# Design review: a nanobody against a Sporosarcina DUF503 protein

The target is a DUF503 domain-containing protein from Sporosarcina.

Target sequence: MIVFAEFSFIIPMAASLKDKRAVLRRMIDRVKNGYNVSISELDHQNLWQRTTLGVAAVASSTEAAEREIRRVQKFLESNPEWQMTEVQIDYVR

Starting nanobody, numbered sequentially rather than by an antibody scheme: QVQLVESGGGLVQAGGSLTLSCVASGRTLFFLYMGWFRQAPGKEREFVAAISWSVGDTNYADSVKGRFTISRDDAKNTVYLQMNSLKPEETAVYYCAASTTGYDIDDPSQYKYWGQGTQVTVSS

The predicted pose of the binder on its target:
């Protein structure tokens, strides 16, 4: 079963693409190291203060995939350097 | 199916306290905010308080700051509204709501899911 989430953010303190990329690299690496998901930036690559991350979980049940995505969401929301502004969820399988 | 069910309403004297609860069930894992709104007879639904899902950031209407406290129990999928020093003008139906967006959290149009409401009556 596959659950796909899109998480959108603003990064109000970013003053450059370098600032944004530092936040993204650190957070993406922590997700890759701490969770059983695939993660990538999907949109706003050239904007300083916005990003959308895509996160996909594969598990034996929909409920297990949902739990992993929810764990990632809680982790991402806990970062004070950004504000999550939208969550979209797709049940791919 | 998401369901929000409020409880804890009732009759209380002015200056008294009540705690409202809202239990969320169904596919509730992906909310960004949960909030409380209230509607007095003949008035539009107005914002009371909201809390973020994971960080616990709180926002309050100016009229309730310092008297009301919103909190959340993640393990129980429950949001609480502690109401202290209640005033007669706070008599209303109180509604729990949930949103998947983080914009304009004081705007009822941003909330996709709503409970049925619980009556709070504050007598003088």
């Amino acid at each position: 079963m596959i659950v796909f989430a899109e998480f959108s953010f603003i990064i109000p303190m970013a003053a450059s693409l370098k600032d944004k990329r530092a936040v993204l690299r650190r957070m993406i690496d922590r997700v890759k190291n701490g969770y059983n998901v695939s993660i990538s930036e999907l949109d706003h690559q050239n904007l300083w203060q916005r990003t959308t991350l895509g996160v996909a979980a594969v598990a034996s049940s929909t409920e297990a995939a949902e739990r992993e995505i929810r764990r990632v969401q809680k982790f991402l929301e806990s970062n004070p350097e950004w504000q999550m502004t939208e969550v979209q969820i797709d049940y791919v399988r | 199916q998401v369901q929000l069910v409020e409880s804890g309403g009732g009759l209380v004297q002015a200056g008294g306290s009540l705690t409202l609860s809202c239990v969320a069930s169904g596919r509730t894992l992906f909310f960004l905010y949960m909030g409380w709104f209230r509607q007095a007879p003949g008035k539009e639904r107005e914002f009371v308080a909201a809390i973020s899902w994971s960080v616990g950031d709180t926002n309050y209407a100016d009229s309730v700051k310092g008297r009301f406290t919103i909190s959340r129990d993640d393990a129980k999928n429950t949001v609480y509204l502690q109401m202290n020093s209640l005033k007669p003008e706070e008599t209303a139906v109180y509604y729990c709501a949930a949103s998947t967006t983080g914009y304009d959290i004081d705007d009822p149009s941003q909330y996709k899911y709503w409970g049925q409401g619980t009556q709070v009556t504050v007598s003088s």

All structures and binding changes here are computed predictions, not measurements.

## CDR1 and CDR3

Carrying R27Q in the nanobody's CDR1, the modelled complex appears less stable than with the starting design, which remains the template. Neither version settles into a reliable position on the target, so no contacts can explain the drop.

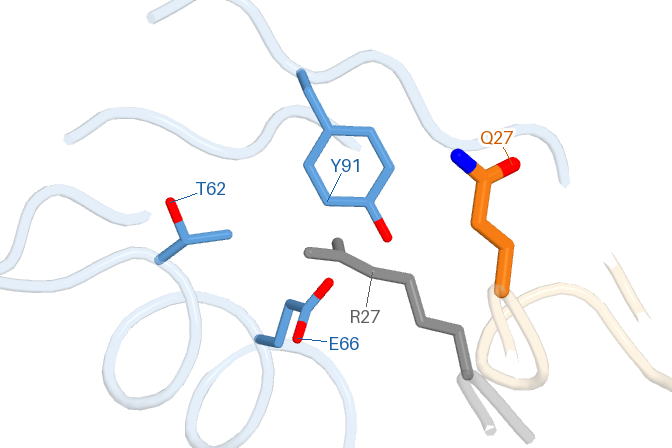
R27Q, with the old side chain in gray, the new one in orange, and target T62, E66 and Y91 in blue. These views use one predicted model apiece and draw its polar contacts as dashes; the text follows the consensus of the predictions, so the two can differ.

In the variant combining T28G in CDR1 with T101I in CDR3, predicted binding is greatly enhanced. A defined interface emerges: the G28 backbone hydrogen-bonds to target E66 and Y91, while I101 rests against target E86. Glycine may let CDR1 approach more closely, but the contributions of the swaps cannot be separated. Both enter the template.

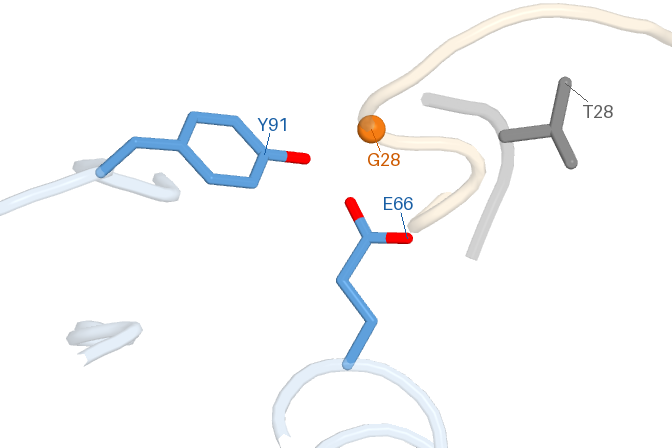
T28G with target E66 and Y91, the old binder overlaid on the new pose.

Should L32I be adopted in CDR1, the target is expected to be held more tightly. Leucine touches target E77 and the strand from M84 to V87, whereas isoleucine here keeps only M84, E86 and V87. The contacts alone do not explain the gain, though a β-branched side chain may fit the strand better. The swap is kept.

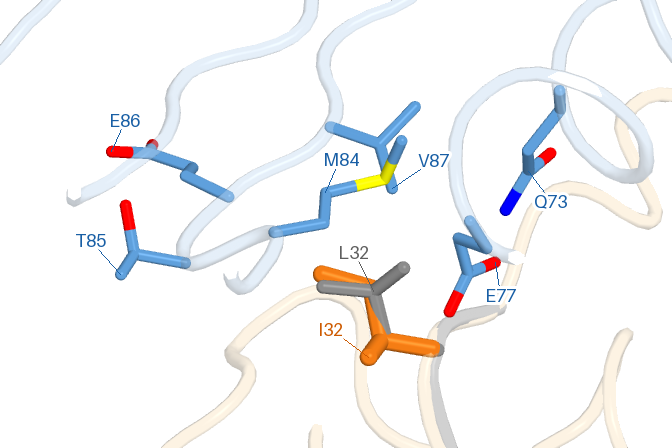
L32I with target Q73, E77, M84, T85, E86 and V87.

With T100R and Q110R in CDR3, the modelled complex appears more stable than the template's. R100 retains threonine's backbone hydrogen bonding to target V87 but, in this model, not its packing. Position 110 makes no lasting contact before or after. Added positive charge might complement acidic target residues such as E86, but neither swap can be credited alone. Both are carried forward.

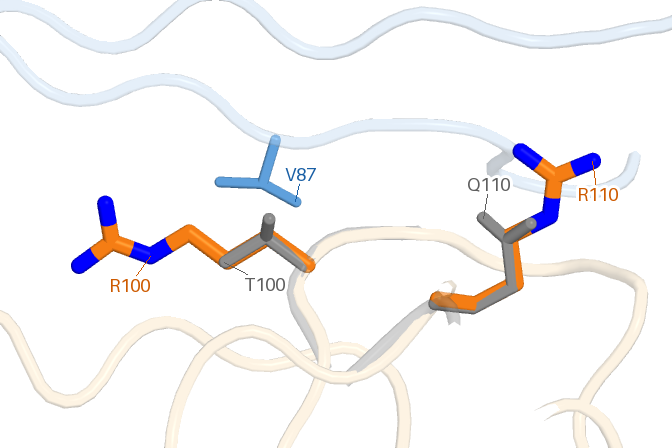
T100R and Q110R with target V87.

## The target's helix and neighbouring strand

For the variant with S54Q in CDR2 and G102V in CDR3, predicted binding is sharply diminished. S54 lies against target K74 and E77 and hydrogen-bonds to E77. Glutamine leaves K74 and bonds to the target backbone at E77 and W82, while binder V55 loses its contact with E77. V102 keeps the backbone pairing with target T85 and adds packing there, but loses glycine's bond to target Q83. Either site may be short of room, and the template stands.

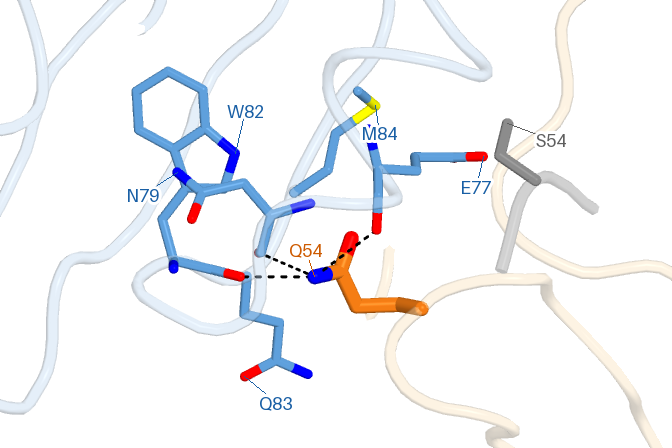
S54Q with target E77, N79, W82, Q83 and M84, the old binder overlaid on the new pose.

If V55W is made in CDR2, the model predicts a tighter hold on the target. Valine reaches only target E77, while tryptophan spreads over K74, E77 and S78 on the helix and hydrogen-bonds to the K74 backbone. The broad indole and its NH donor seem to outweigh a lost salt bridge between binder D74 and target K74. W55 joins the template.

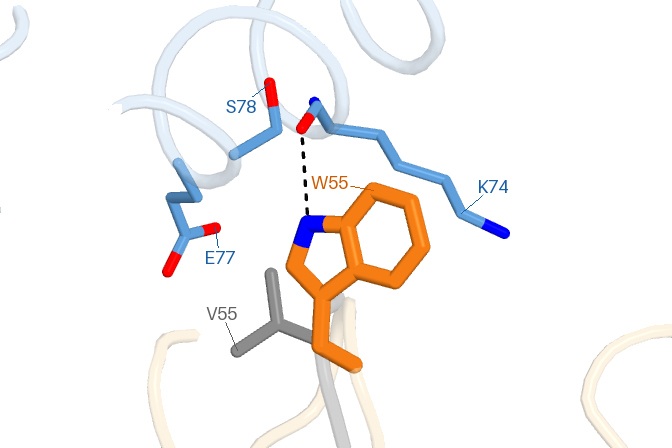
V55W with target K74, E77 and S78.

Carrying the reversions I32L and W55V, the complex appears far less stable in the model. Leucine covers the same target stretch, M84 to V87, that isoleucine now does, but valine gives up target K74 and S78. The loss agrees with the earlier single swaps, and the template keeps I32 and W55.

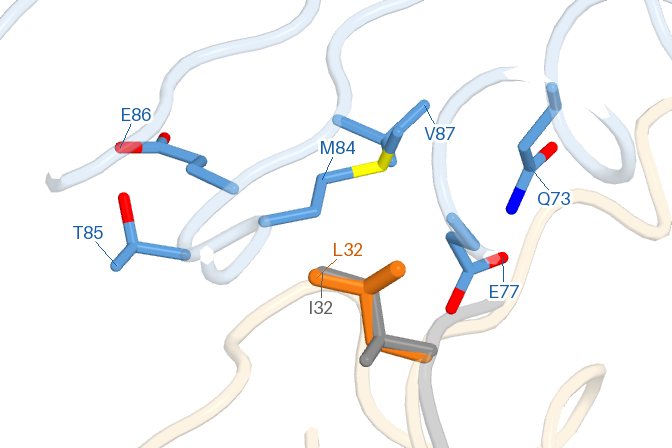
I32L with target Q73, E77, M84, T85, E86 and V87.

## CDR1 and the edges of the interface

With L29K in CDR1, computed binding falls steeply. Leucine only grazes target R70, yet with lysine the nanobody can no longer be placed reliably. Leucine may support the loop's shape, or a positive charge may be unwelcome near R70. The template retains L29.

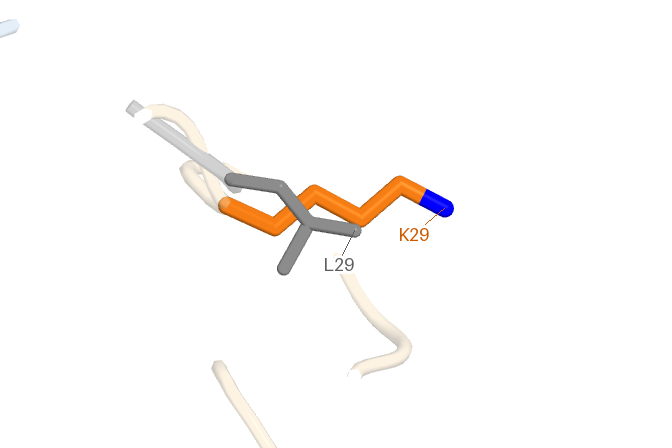
L29K, with the variant overlaid on the earlier design's pose and no target residue near enough to draw.

Should G28R be adopted, the target is predicted to be held much more weakly. Arginine keeps the backbone bond to target Y91, lies against that residue and bonds to the backbone of target I89. However, glycine's bond to target E66 disappears, as does the packing of binder R27 on Y91. The new side chain probably displaces a better arrangement, and it is not kept.

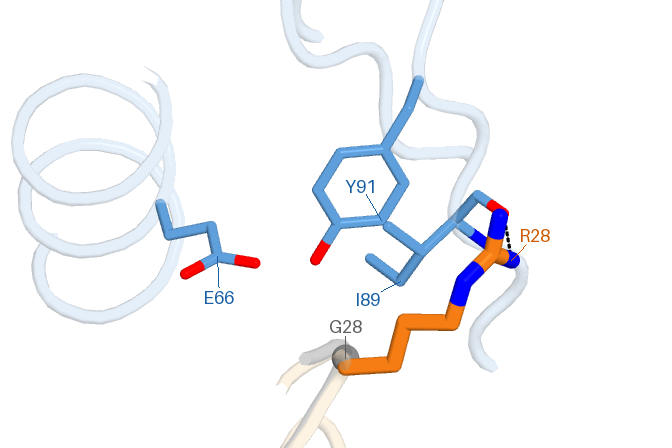
G28R with target E66, I89 and Y91.

With I105P in CDR3, the modelled complex appears about as stable as the template's. Neither residue engages the target consistently, which may explain the tolerance, although binder I32 loses its contact with target T85. The template is unchanged.

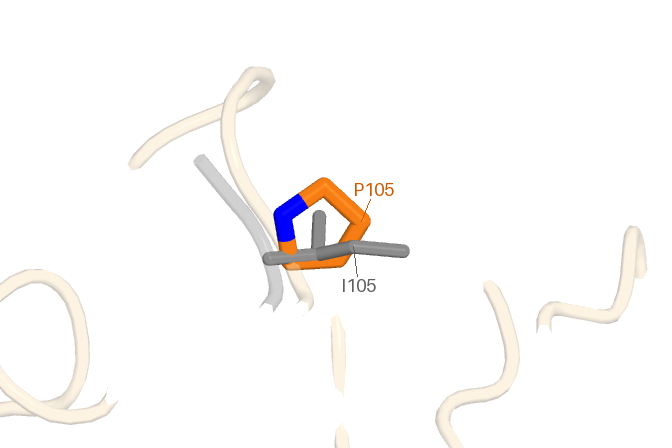
I105P, with no target residue near enough to draw.

In the variant pairing R27G with G28T, predicted binding is greatly diminished. R27 rests on target T62 and Y91, whereas glycine merely brushes E66. T28 touches target E66 and Y91 and bonds to Y91, but lacks G28's backbone bonds. Elsewhere, binder W55 loses target K74 and binder I101 loses target E86, while binder D74 regains its salt bridge. These distant changes suggest a wider shift, and both swaps are dropped.

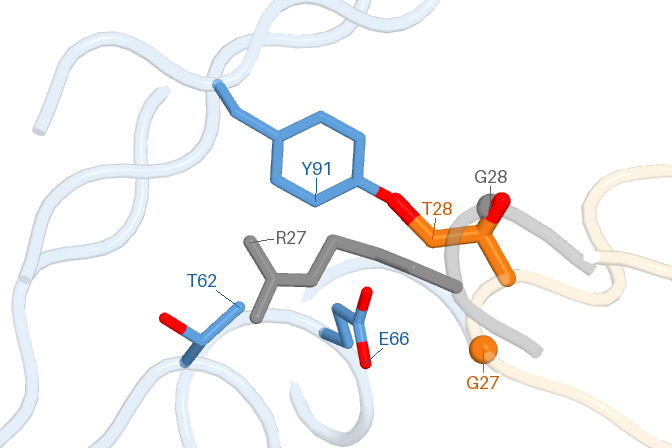
R27G and G28T with target T62, E66 and Y91.

## Contacts along the target's strand

If I32W in CDR1 and G102Q in CDR3 are made together, the expected hold on the target is far weaker. In the template, I32 lies along target M84 to V87, and the G102 backbone bonds to target Q83 and T85. The variant has no dependable placement. Crowding against the strand is plausible, though either swap could be responsible, and neither is kept.

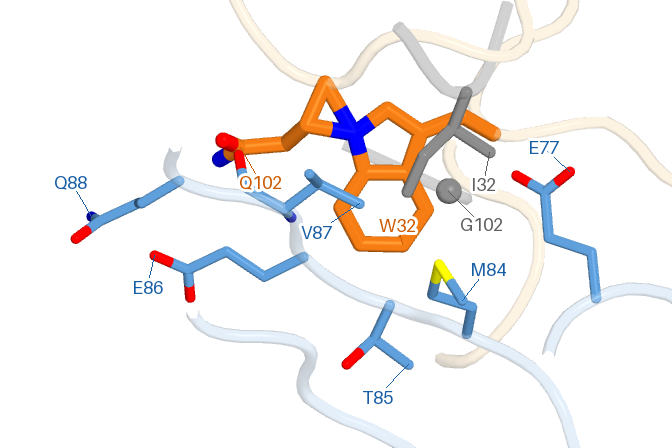
I32W and G102Q with target E77, M84, T85, E86, V87 and Q88.

Carrying W53F in CDR2 and R100K in CDR3, the predicted complex appears much less stable. W53 leans on target R70 and bonds to it through its own backbone. Phenylalanine makes no lasting contact, and binder W55 also loses target K74. K100 preserves the backbone pairing and packing that R100 now has with target V87. This points toward W53F without isolating it, and the template stays as it is.

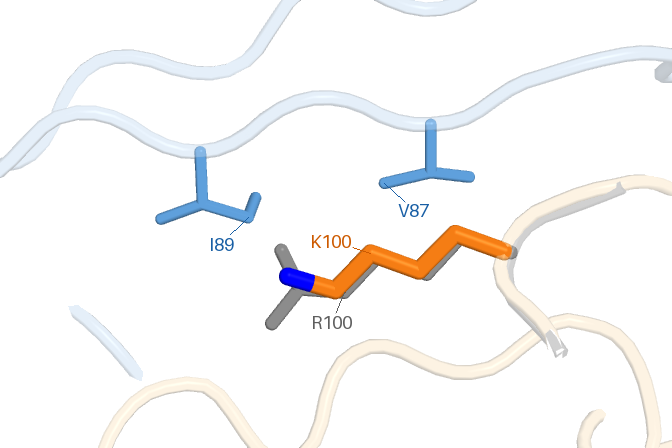
R100K with target V87 and I89.

For the CDR3 variant with G102D and Y103N, computed binding drops sharply. D102 still hydrogen-bonds to target Q83, though no longer through its backbone, and it both pairs with and touches target T85. N103 loses tyrosine's packing on T85, while binder D74 regains its salt bridge to target K74. The cost may lie in the missing ring or in replacing a flexible glycine. Neither swap advances.

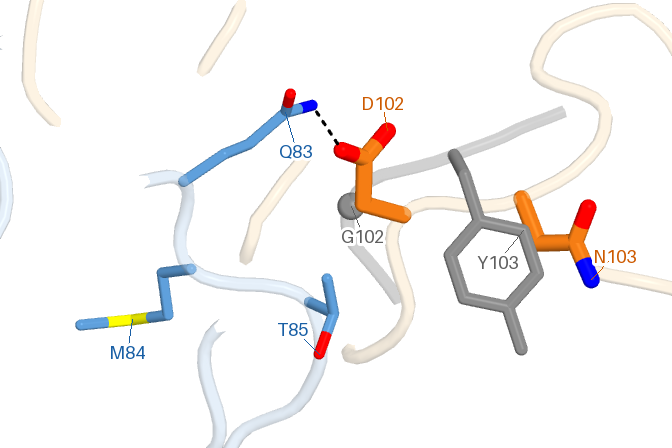
G102D and Y103N with target Q83, M84 and T85.

Should R100Y be adopted, the target is expected to be held about equally tightly. Tyrosine keeps the backbone pairing and packing with target V87, and binder F30 gains contact with target Q73. The backbone at position 100 therefore seems to matter more than its charge. R100 stays.

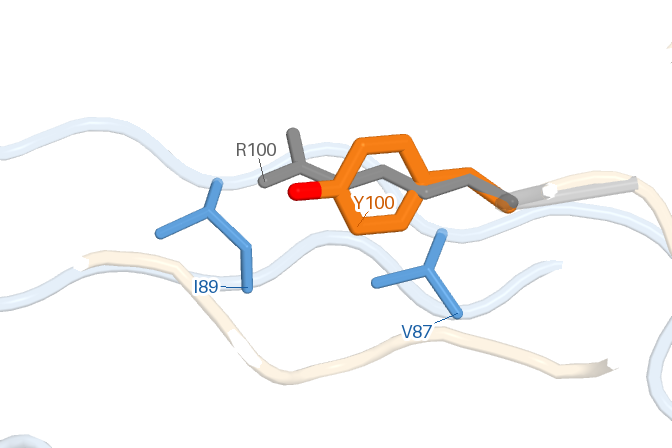
R100Y with target V87 and I89.

## Contacts across the three loops

With R27K in CDR1, the modelled complex appears roughly as stable as the template's. Lysine loses target T62 but still lies against target Y91, suggesting that a long side chain on that ring is the more useful contact. The template keeps R27.

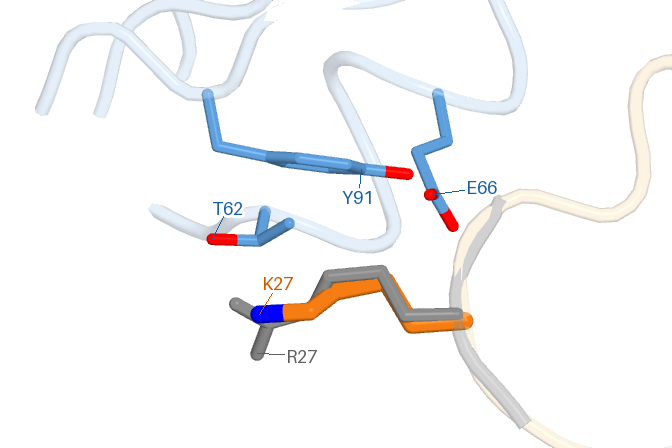
R27K with target T62, E66 and Y91.

In the CDR2 variant S54G, predicted binding is strongly diminished. The template's serine hydrogen-bonds to target R70 and E77 and nestles against K74 and E77, while glycine offers only backbone bonding to E77. Binder W55 also loses target K74 and bonds to the E77 backbone instead. The small hydroxyl probably helps align the loop on the helix, and S54 is retained.

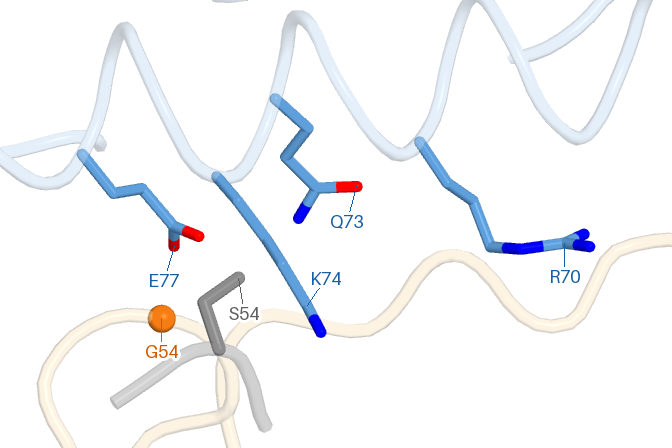
S54G with target R70, Q73, K74 and E77.

If I101P is made in CDR3, the model predicts a much weaker hold. Isoleucine's packing on target E86 gives way to glancing contact with T85 and E86, and binder R100 loses its backbone pairing with target V87. Proline's constrained ring likely distorts the segment running beside the strand. The swap is not kept.

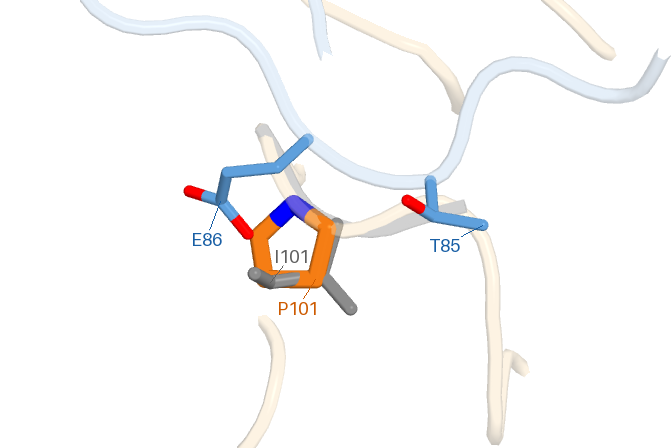
I101P with target T85 and E86.

## The whole interface

The best design overall is the template established by V55W. It carries T28G, L32I, V55W, T100R, T101I and Q110R, has a confidently modelled interface, and is predicted to bind far better than the start.

Final sequence: QVQLVESGGGLVQAGGSLTLSCVASGRGLFFIYMGWFRQAPGKEREFVAAISWSWGDTNYADSVKGRFTISRDDAKNTVYLQMNSLKPEETAVYYCAASRIGYDIDDPSRYKYWGQGTQVTVSS

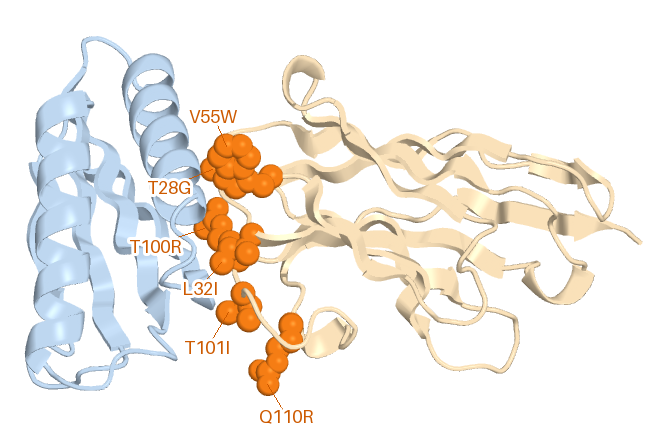
The final complex, with the target in pale blue, the binder in pale orange and side chains that differ from the start as orange spheres.

On the target's helix, the predictions favor a small hydrogen-bonding residue between large aromatics: binder W53 on target R70, S54 at target R70 and E77, and W55 across target K74, E77 and S78.

Along the strand, they favor backbone pairing from binder positions 100 and 102 to target V87 and T85. Position 100 accepts arginine or tyrosine, while binder I32, I101 and Y103 supply nonpolar packing. Glycine is the safest choice at 102, although its replacements are only tested alongside other swaps.

Near target E66 and Y91, they favor binder G28 beside arginine or lysine at 27, with L29 retained. Binder F30 lies against target E66, I69, R70 and I89, and the F31 backbone bonds to target Q73, but neither position is varied.

The predictions argue against arginine at binder position 28, lysine at 29, glycine at 54 and proline at 101. Less certainly, because the swaps come in pairs, they also disfavor a bulky ring at 32 and smaller residues at 27, 53 or 103.